The target is glycine reductase from Bacillota.

Target sequence: MLLITNNEYFKDAIKRTDIKVEYIDIDYIGILKKARDLIHQNYRLVTHPLYGSVKPNETVFRSVILEKGDKFDTDSLMMIEECINTATKFMNISKPKRWPAEILDDFRVVDFDIISQTLDRILI

Starting minibinder sequence: GKEEQEEMRQLLMSALVRRVRNIRRAVESGKPYSLSTLQTWYKFVKALERIFVAIVSLYPSEFVEATIRELRELAGMLREAVKAAQ

Predicted structure:
């Protein structure tokens, strides 16, 4: 199972043996596009790509859980393309806010907690 | 529009609301939780409260305002639970 994220709080989670964590210093949409690239490499979505998100044009952090499969998963491709379109639509309405450093850190905390709870639920 | 954006916010936030509800249920159960667990919950609840306060100052939302009130109440409960566990 693979977690891709731009949230640096997961760097300490790289030592987990039950999941591979890939930290990528890239924006919200970039994480979604990376997930799309992985789906073309026969990964499938484990979570909805916008799961646990505050609005895409408000948070800058995104974490997506995928699992390597043996074949191309068309349901995952349809879902990621919809998520990219939705996130792009929100960002075209307004630019992501320039939050104070404290609020940015609060977004990291929330994303980390939600995704960590999801990992604990699906990993034993 | 503005109404469509608010509906999408509520849909995406369902996981956040569920996390808050589960933390409240745990605190209200009276079970002894470790200081580390209580501090982790407090950190999450306060971070989410600060985010929603910042968001509601930009976009009025009855849903976000109601959630802020719930988060403040839960933060108070967690602060007392942390104090008791020290």
């Amino acid at each position: 199972m693979l977690l891709i994220t731009n949230n640096e709080y997961f760097k300490d989670a790289i030592k987990r043996t039950d999941i591979k964590v890939e930290y990528i210093d890239i924006d919200y949409i970039g994480i979604l596009k990376k997930a799309r690239d992985l789906i073309h490499q026969n990964y499938r979505l484990v979570t909805h790509p916008l799961y646990g998100s505050v609005k895409p044009n408000e948070t800058v952090f995104r974490s997506v859980i995928l699992e390597k499969g043996d074949k191309f998963d068309t349901d995952s491709l349809m879902m990621i393309e919809e998520c990219i379109n939705t996130a792009t639509k929100f960002m075209n309405i307004s630019k992501p806010k320039r939050w104070p450093a404290e609020i940015l850190d609060d977004f990291r905390v929330v994303d980390f907690d939600i995704i960590s709870q999801t990992l604990d639920r699906i990993l034993i | 529009g503005k109404e469509e954006q608010e509906e999408m916010r509520q849909l995406l936030m369902s996981a956040l609301v569920r996390r808050v509800r589960n933390i409240r249920r745990a605190v209200e159960s009276g079970k002894p939780y470790s200081l580390s667990t209580l501090q982790t919950w407090y950190k999450f609840v306060k971070a989410l409260e600060r985010i929603f306060v910042a968001i509601v100052s930009l976009y009025p939302s009855e849903f976000v305002e109601a959630t802020i009130r719930e988060l403040r109440e839960l933060a108070g409960m967690l602060r007392e639970a942390v104090k008791a566990a020290q």

All structures and binding effects described here are predicted, not measured.

The first step changes binder Leu48 to Ile, Arg50 to Tyr and Ile55 to Glu, and our calculations indicate that this strongly disfavors complex formation. In the starting design, Leu48 rests on target Val110, Arg50 forms a salt bridge with target Asp106, and Ile55 touches target Glu58. The variant cannot be placed reliably, so a lost bridge and repulsion between glutamates are only plausible causes. The start remains the running best.

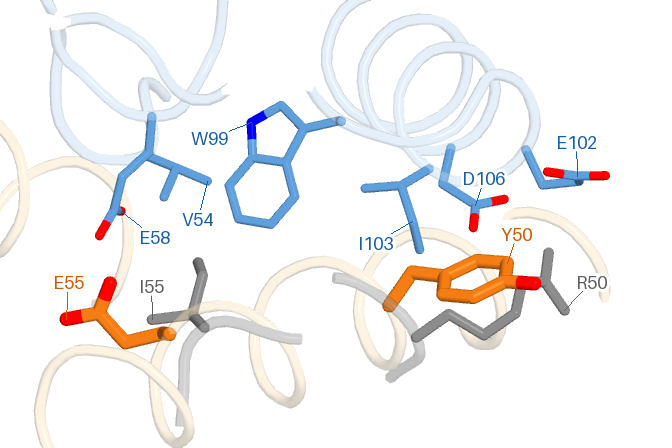
Arg50 to Tyr and Ile55 to Glu, overlaid on the earlier pose, with old side chains gray, new ones orange, and target residues including Glu58 and Asp106 blue. In every panel, a dashed line is a polar contact in that particular model; the text goes by what most predictions agree on, which may be fewer bonds.

With Ala15 to Ser, Arg19 to Gln and Phe44 to Lys, the variant is predicted to bind far less strongly than the running best. The original residues cover target Tyr51, Val110, Asp113, Ile114 and Gln117. No trustworthy pose emerges, but giving up both Arg19's salt bridge to target Asp113 and Phe44's hydrophobic packing is probably costly.

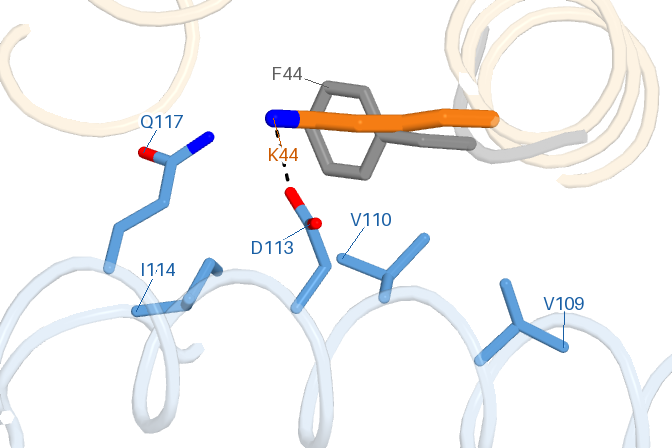
Phe44 to Lys, with target Val110, Asp113 and Ile114.

Changing Gln5 to Glu, Ala15 to Pro and Tyr59 to Glu enhances predicted affinity, and this variant becomes the running best. Pro15 keeps alanine's contact with target Tyr51 and adds neighboring Gly52, while binder Leu12 gains target Pro56. Glu5 only grazes the target, and Glu59 gives up tyrosine's hydrogen bond to target Lys97. Proline's compact ring may suit the target loop, though no replacement is tested alone.

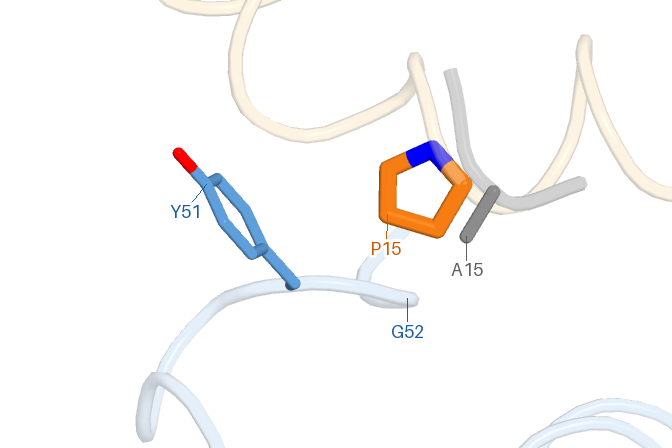
Ala15 to Pro, beside target Tyr51 and Gly52.

Consider Glu5 to Tyr, Leu16 to Glu and Arg19 to Asn, which together worsen modelled binding. Tyr5 reaches target Lys55, but Glu16 loses target Val54 and sets a charge against the target's nonpolar Ile114. Asn19 offers target Asp113 a hydrogen bond in place of a salt bridge. Either drawback could outweigh the added packing.

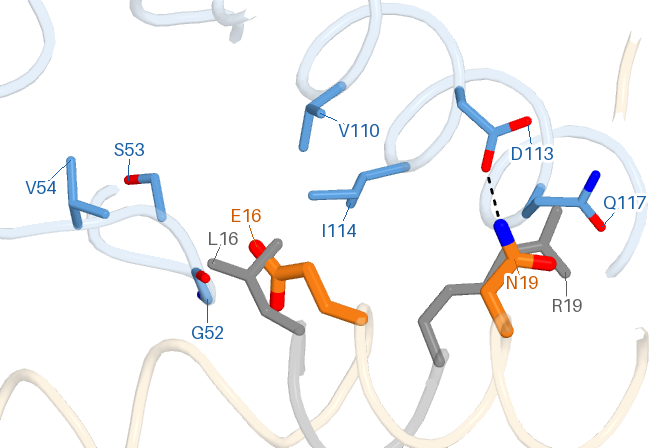
Leu16 to Glu and Arg19 to Asn, with target Val54, Asp113 and Ile114.

For Arg9 to Tyr, Leu12 to Ile and Val82 to Ile, our calculations indicate a roughly neutral effect, and the running best stands. Tyr9 still touches target Lys55 without placing a like charge beside it. Ile12 keeps the backbone hydrogen bond to target Gly52 and adds target Ser53 and Phe90, while position 82 stays off the interface. These apparent gains bring no clear benefit.

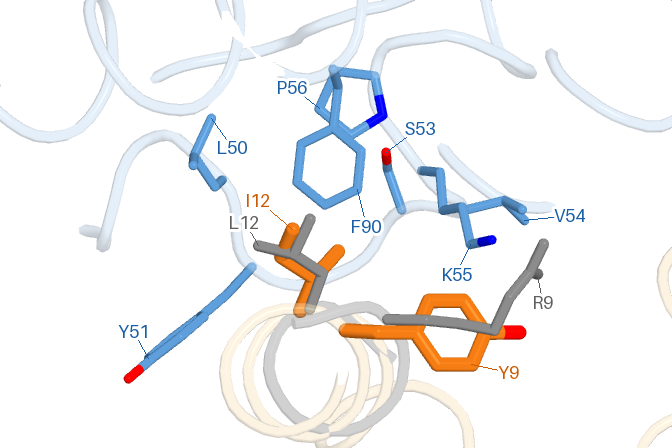
Leu12 to Ile and Arg9 to Tyr, with target Leu50, Lys55, Pro56 and Phe90.

The variant carrying Arg19 to Phe, Phe44 to Ser and Leu58 to Lys is expected to bind much more weakly than the running best. Phe19 keeps arginine's neighbors but cannot form its salt bridge. Ser44 hydrogen bonds to target Asp113 yet loses target Val110 and Ile114. Lys58 still lies against target Trp99 and Lys97, now pairing like charges. Each replacement could contribute.

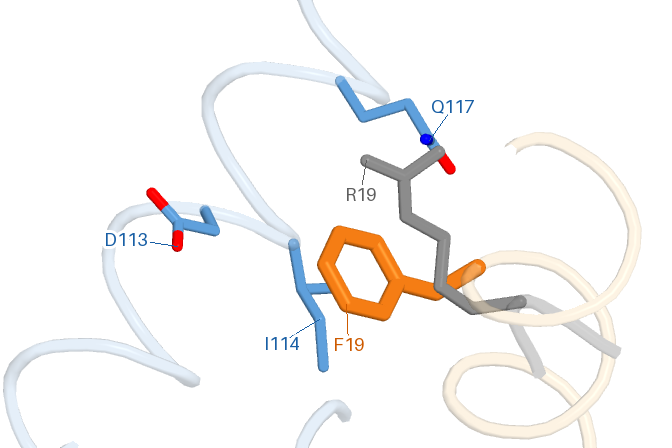
Arg19 to Phe, facing target Asp113, Ile114 and Gln117.

Taken together, Leu16 to Phe, Arg19 to Asn and Leu48 to Val sharply reduce computed affinity. Phe16 holds target Ile114 but leaves the target loop at Gly52 and Val54, and Asn19 loses the salt bridge and only brushes the target. Val48 retains target Val110, which suggests the trouble lies mainly in the binder's first helix.

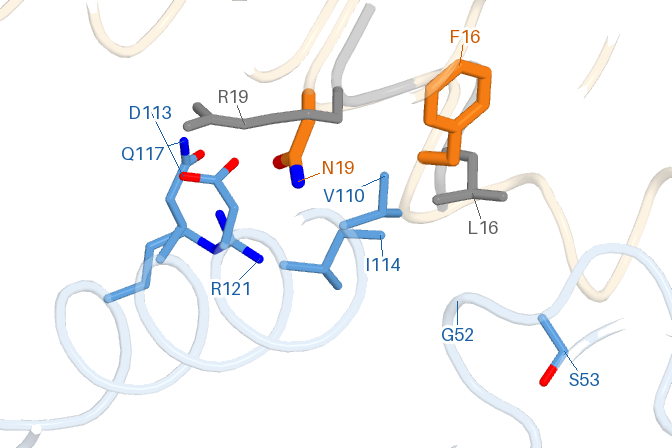
Leu16 to Phe and Arg19 to Asn, with target Gly52, Asp113 and Ile114.

Now take Phe52 to Asn, which leaves predicted binding about the same and is not carried forward. The phenyl ring touches target Val54, whereas asparagine finds no lasting partner. That aromatic contact seems dispensable.

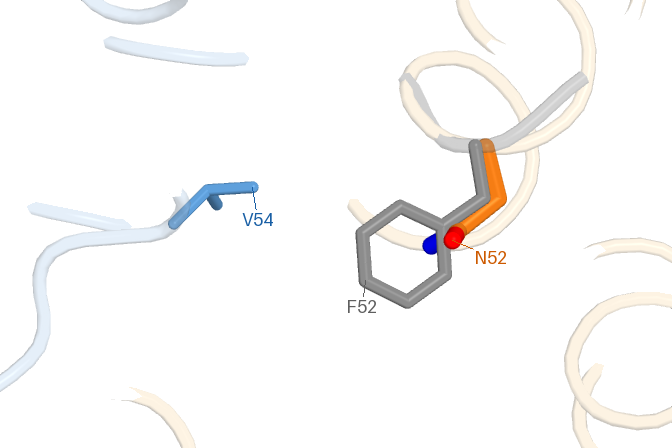
Phe52 to Asn, near target Val54.

The next step changes Arg19 to Asp, which our calculations indicate disfavors complex formation. Aspartate forms a salt bridge with target Arg121, but the bridge to target Asp113 disappears, and binder positions 19 and 44 both lose target Ile114. Arginine appears to fit because it combines a positive tip with a chain long enough to lie across the target helix.

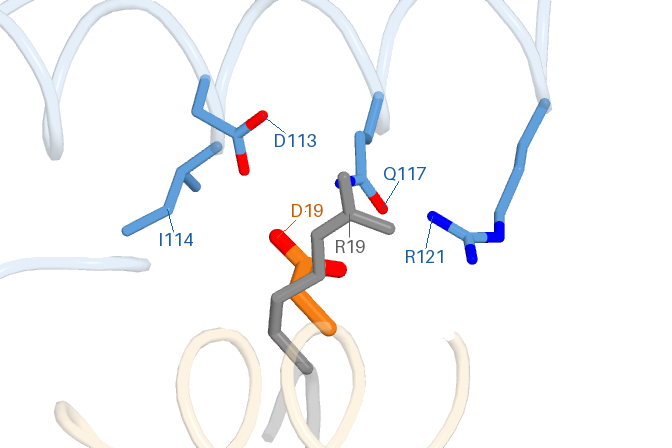
Arg19 to Asp, with target Asp113, Ile114, Gln117 and Arg121.

With Leu12 to Ile, Leu16 to Phe and Ile51 to Phe, modelled binding is far weaker than for the running best. Ile12 loses target Leu50, Pro56 and the backbone bond to Gly52. Phe16 gains target Val110, while Phe51 trades target Asp106 and Val110 for Val54. Since Ile12 is tolerated in an earlier combination, crowding by the new rings is a reasonable suspicion.

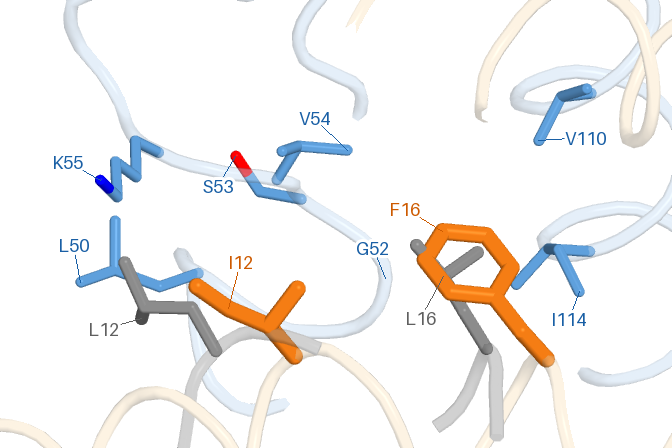
Leu16 to Phe and Leu12 to Ile, with target Leu50, Gly52, Val54 and Val110.

Changing Ser14 to Ala enhances predicted affinity and gives a new running best. Neither side chain makes steady contact with the target, but neighboring binder Met13 gains a backbone hydrogen bond to target Ser53. Alanine favors helices more than serine does, so it may steady this stretch against the target loop.

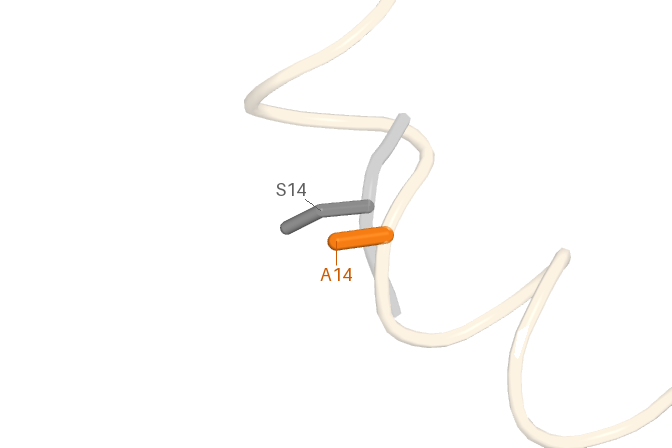
Ser14 to Ala, with no target residue close enough to show.

Consider Leu58 to Gly, which worsens computed binding. Leucine nestles against target Lys97 and Trp99, and glycine has no side chain to do so. Binder Ile55 also loses target Trp99, and Met13 loses its new backbone bond. Missing packing and a more flexible helix are both likely costs.

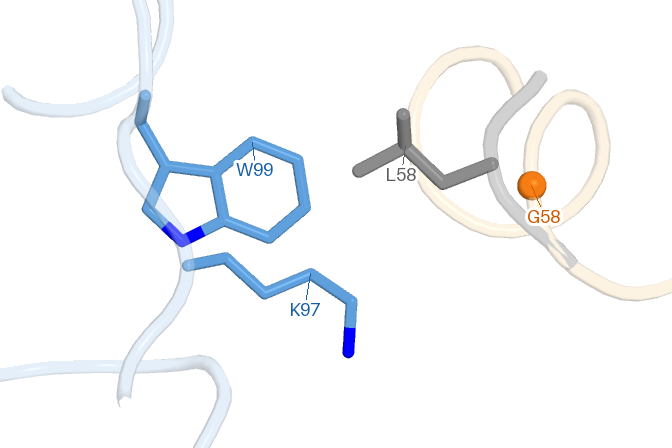
Leu58 to Gly, beside target Lys97 and Trp99.

For Met8 to Val, our calculations indicate little effect on complex formation, so methionine stays. The shorter valine loses target Thr86 but still reaches target Phe90, suggesting that modest hydrophobic contact is enough here.

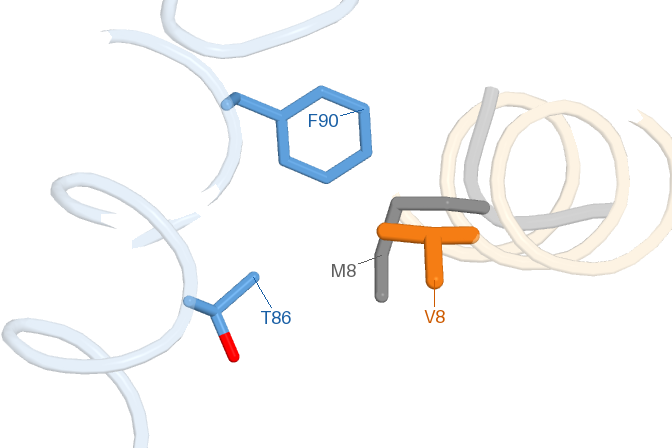
Met8 to Val, with target Thr86 and Phe90.

The variant with Leu12 to Ile, Ile51 to Ala and Phe52 to His is predicted to bind less strongly than the running best. Ile12 preserves leucine's contacts, and His52 drops the seemingly dispensable one with target Val54. Ala51 keeps target Phe107 but falls short of target Asp106 and Val110, making an underfilled site the likeliest cause. Binder Met13 also loses its backbone bond to the target.

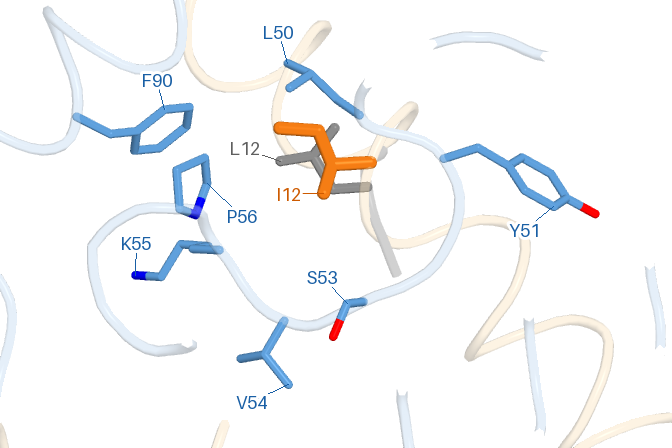
Leu12 to Ile, with target Leu50, Tyr51 and Pro56.

On its own, Phe52 to Met raises computed affinity, and the variant becomes the running best. Methionine only skims target Val54, where the ring made fuller contact. Elsewhere, binder Leu16 gains target Val110 while binder Phe44 loses target Ile114. A flexible side chain may let the helices settle differently, but the contacts do not clearly explain the gain.

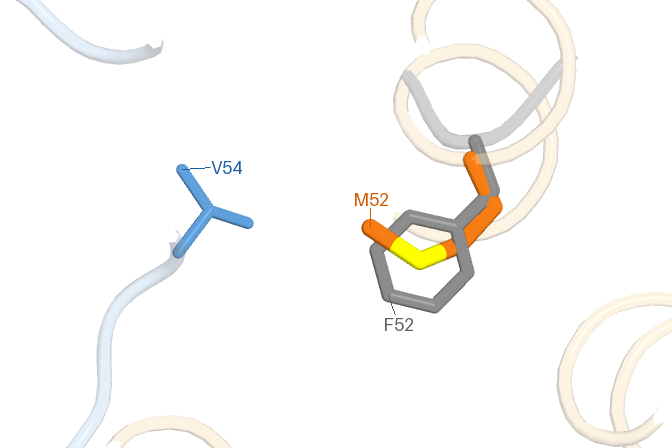
Phe52 to Met, near target Val54.

Next come Leu11 to Met, Lys43 to Gln and Arg50 to Pro, which greatly worsen modelled binding. Met11 leaves target Tyr51, Gln43 leaves target Val109, and Pro50 loses the salt bridge to target Asp106. Proline may also distort the second helix, which would fit binder Phe44 coming away from target Val110.

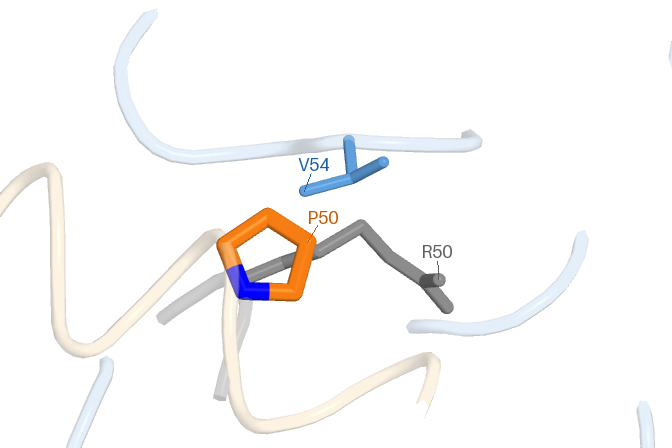
Arg50 to Pro, with the old binder overlaid on the new pose and target Val54 shown.

Changing Leu12 to Lys disfavors complex formation in our calculations. Leucine sits among target Leu50, Tyr51 and Pro56, with its backbone hydrogen bonded to target Gly52 and Ser53. Lysine keeps only the Leu50 contact. A charged tip probably fits this largely nonpolar niche poorly, disturbing the backbone pairing as well.

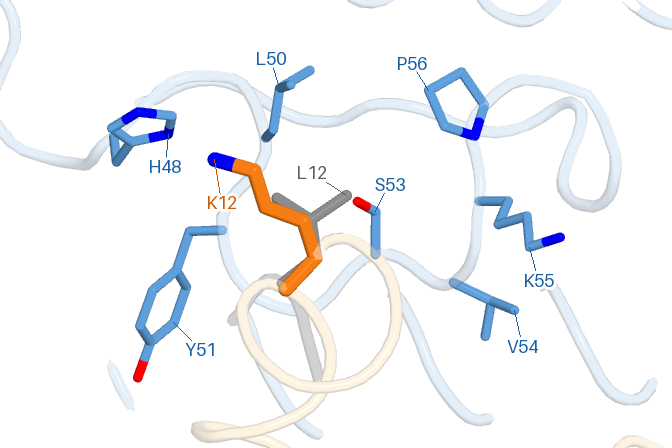
Leu12 to Lys, with target Leu50, Tyr51, Ser53 and Pro56.

With binder Ile51 to Tyr, the design is expected to bind more weakly than the running best. Like phenylalanine before it, tyrosine keeps target Phe107 but exchanges target Asp106 and Val110 for Val54. An aromatic ring seems a poorer shape for this site than branched isoleucine.

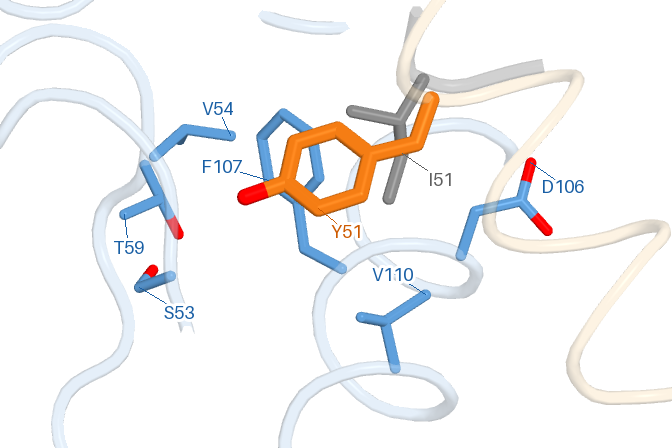
Binder Ile51 to Tyr, with target Val54, Asp106, Phe107 and Val110.

Combining Glu5 to Asp, Arg9 to Lys and Pro15 to Ile greatly reduces predicted affinity. In the running best, Glu5 forms a salt bridge with target Lys55 and Arg9 with target Glu58, and the shorter replacements lose both. Ile15 adds target Ile114, but binder Leu11 and Leu12 lose target Tyr51, and Leu12 loses its backbone bond to target Gly52. Reduced reach and extra bulk beside the loop may share the blame.

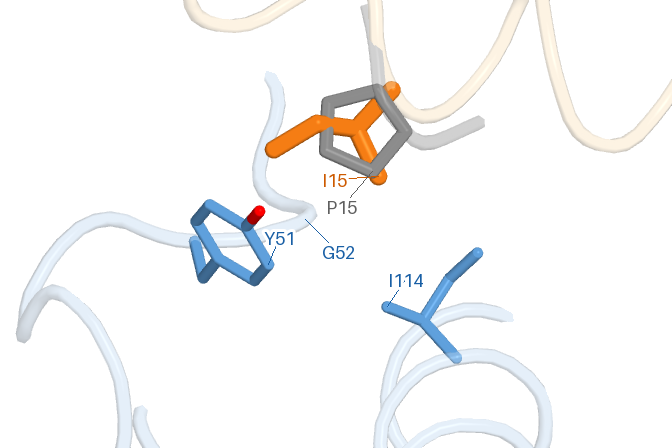
Pro15 to Ile, with target Tyr51, Gly52 and Ile114.

The best design overall carries Gln5 to Glu, Ser14 to Ala, Ala15 to Pro, Phe52 to Met and Tyr59 to Glu. It ranks far above the start in predicted binding, and its interface is modelled with confidence.

Final sequence: GKEEEEEMRQLLMAPLVRRVRNIRRAVESGKPYSLSTLQTWYKFVKALERIMVAIVSLEPSEFVEATIRELRELAGMLREAVKAAQ

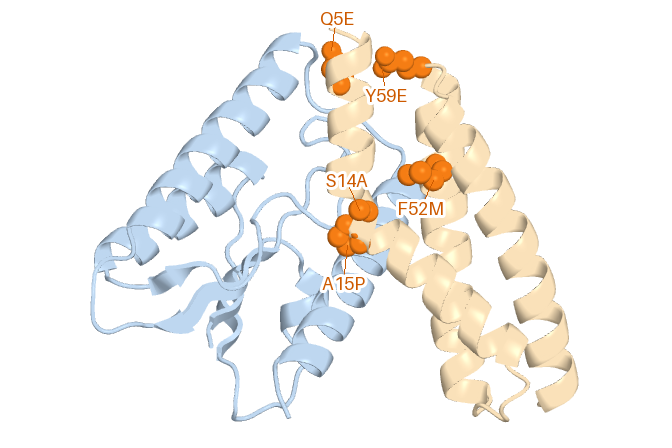
The final complex, with the target pale blue, the binder pale orange, and side chains that differ from the start as orange spheres.

Against this target, the predictions favor a first helix that lies close enough to the target's Leu50 to Pro56 loop for backbone hydrogen bonds. On the binder, that goes with leucines at 12 and 16, helix-friendly Ala14 and compact Pro15. They also favor charged side chains that reach their partners, most clearly binder Arg19 with target Asp113. Binder Glu5, Arg9 and Arg50 pair with target Lys55, Glu58 and Asp106, although none is tested alone and one variant gives up Arg9 without clear cost.

On the binder's second helix, the predictions favor hydrophobic residues of matching size: Phe44 and Ile51 around target Val110, and Leu58 against target Trp99. Binder positions 8 and 52 are more forgiving, with methionine the best tried at 52. The binder changes to avoid are a charge at 12, an acid at 19, an aromatic ring at 51 and glycine at 58. Combined replacements also argue against charge or extra bulk at 16, polar residues at 44, proline at 50 and alanine at 51.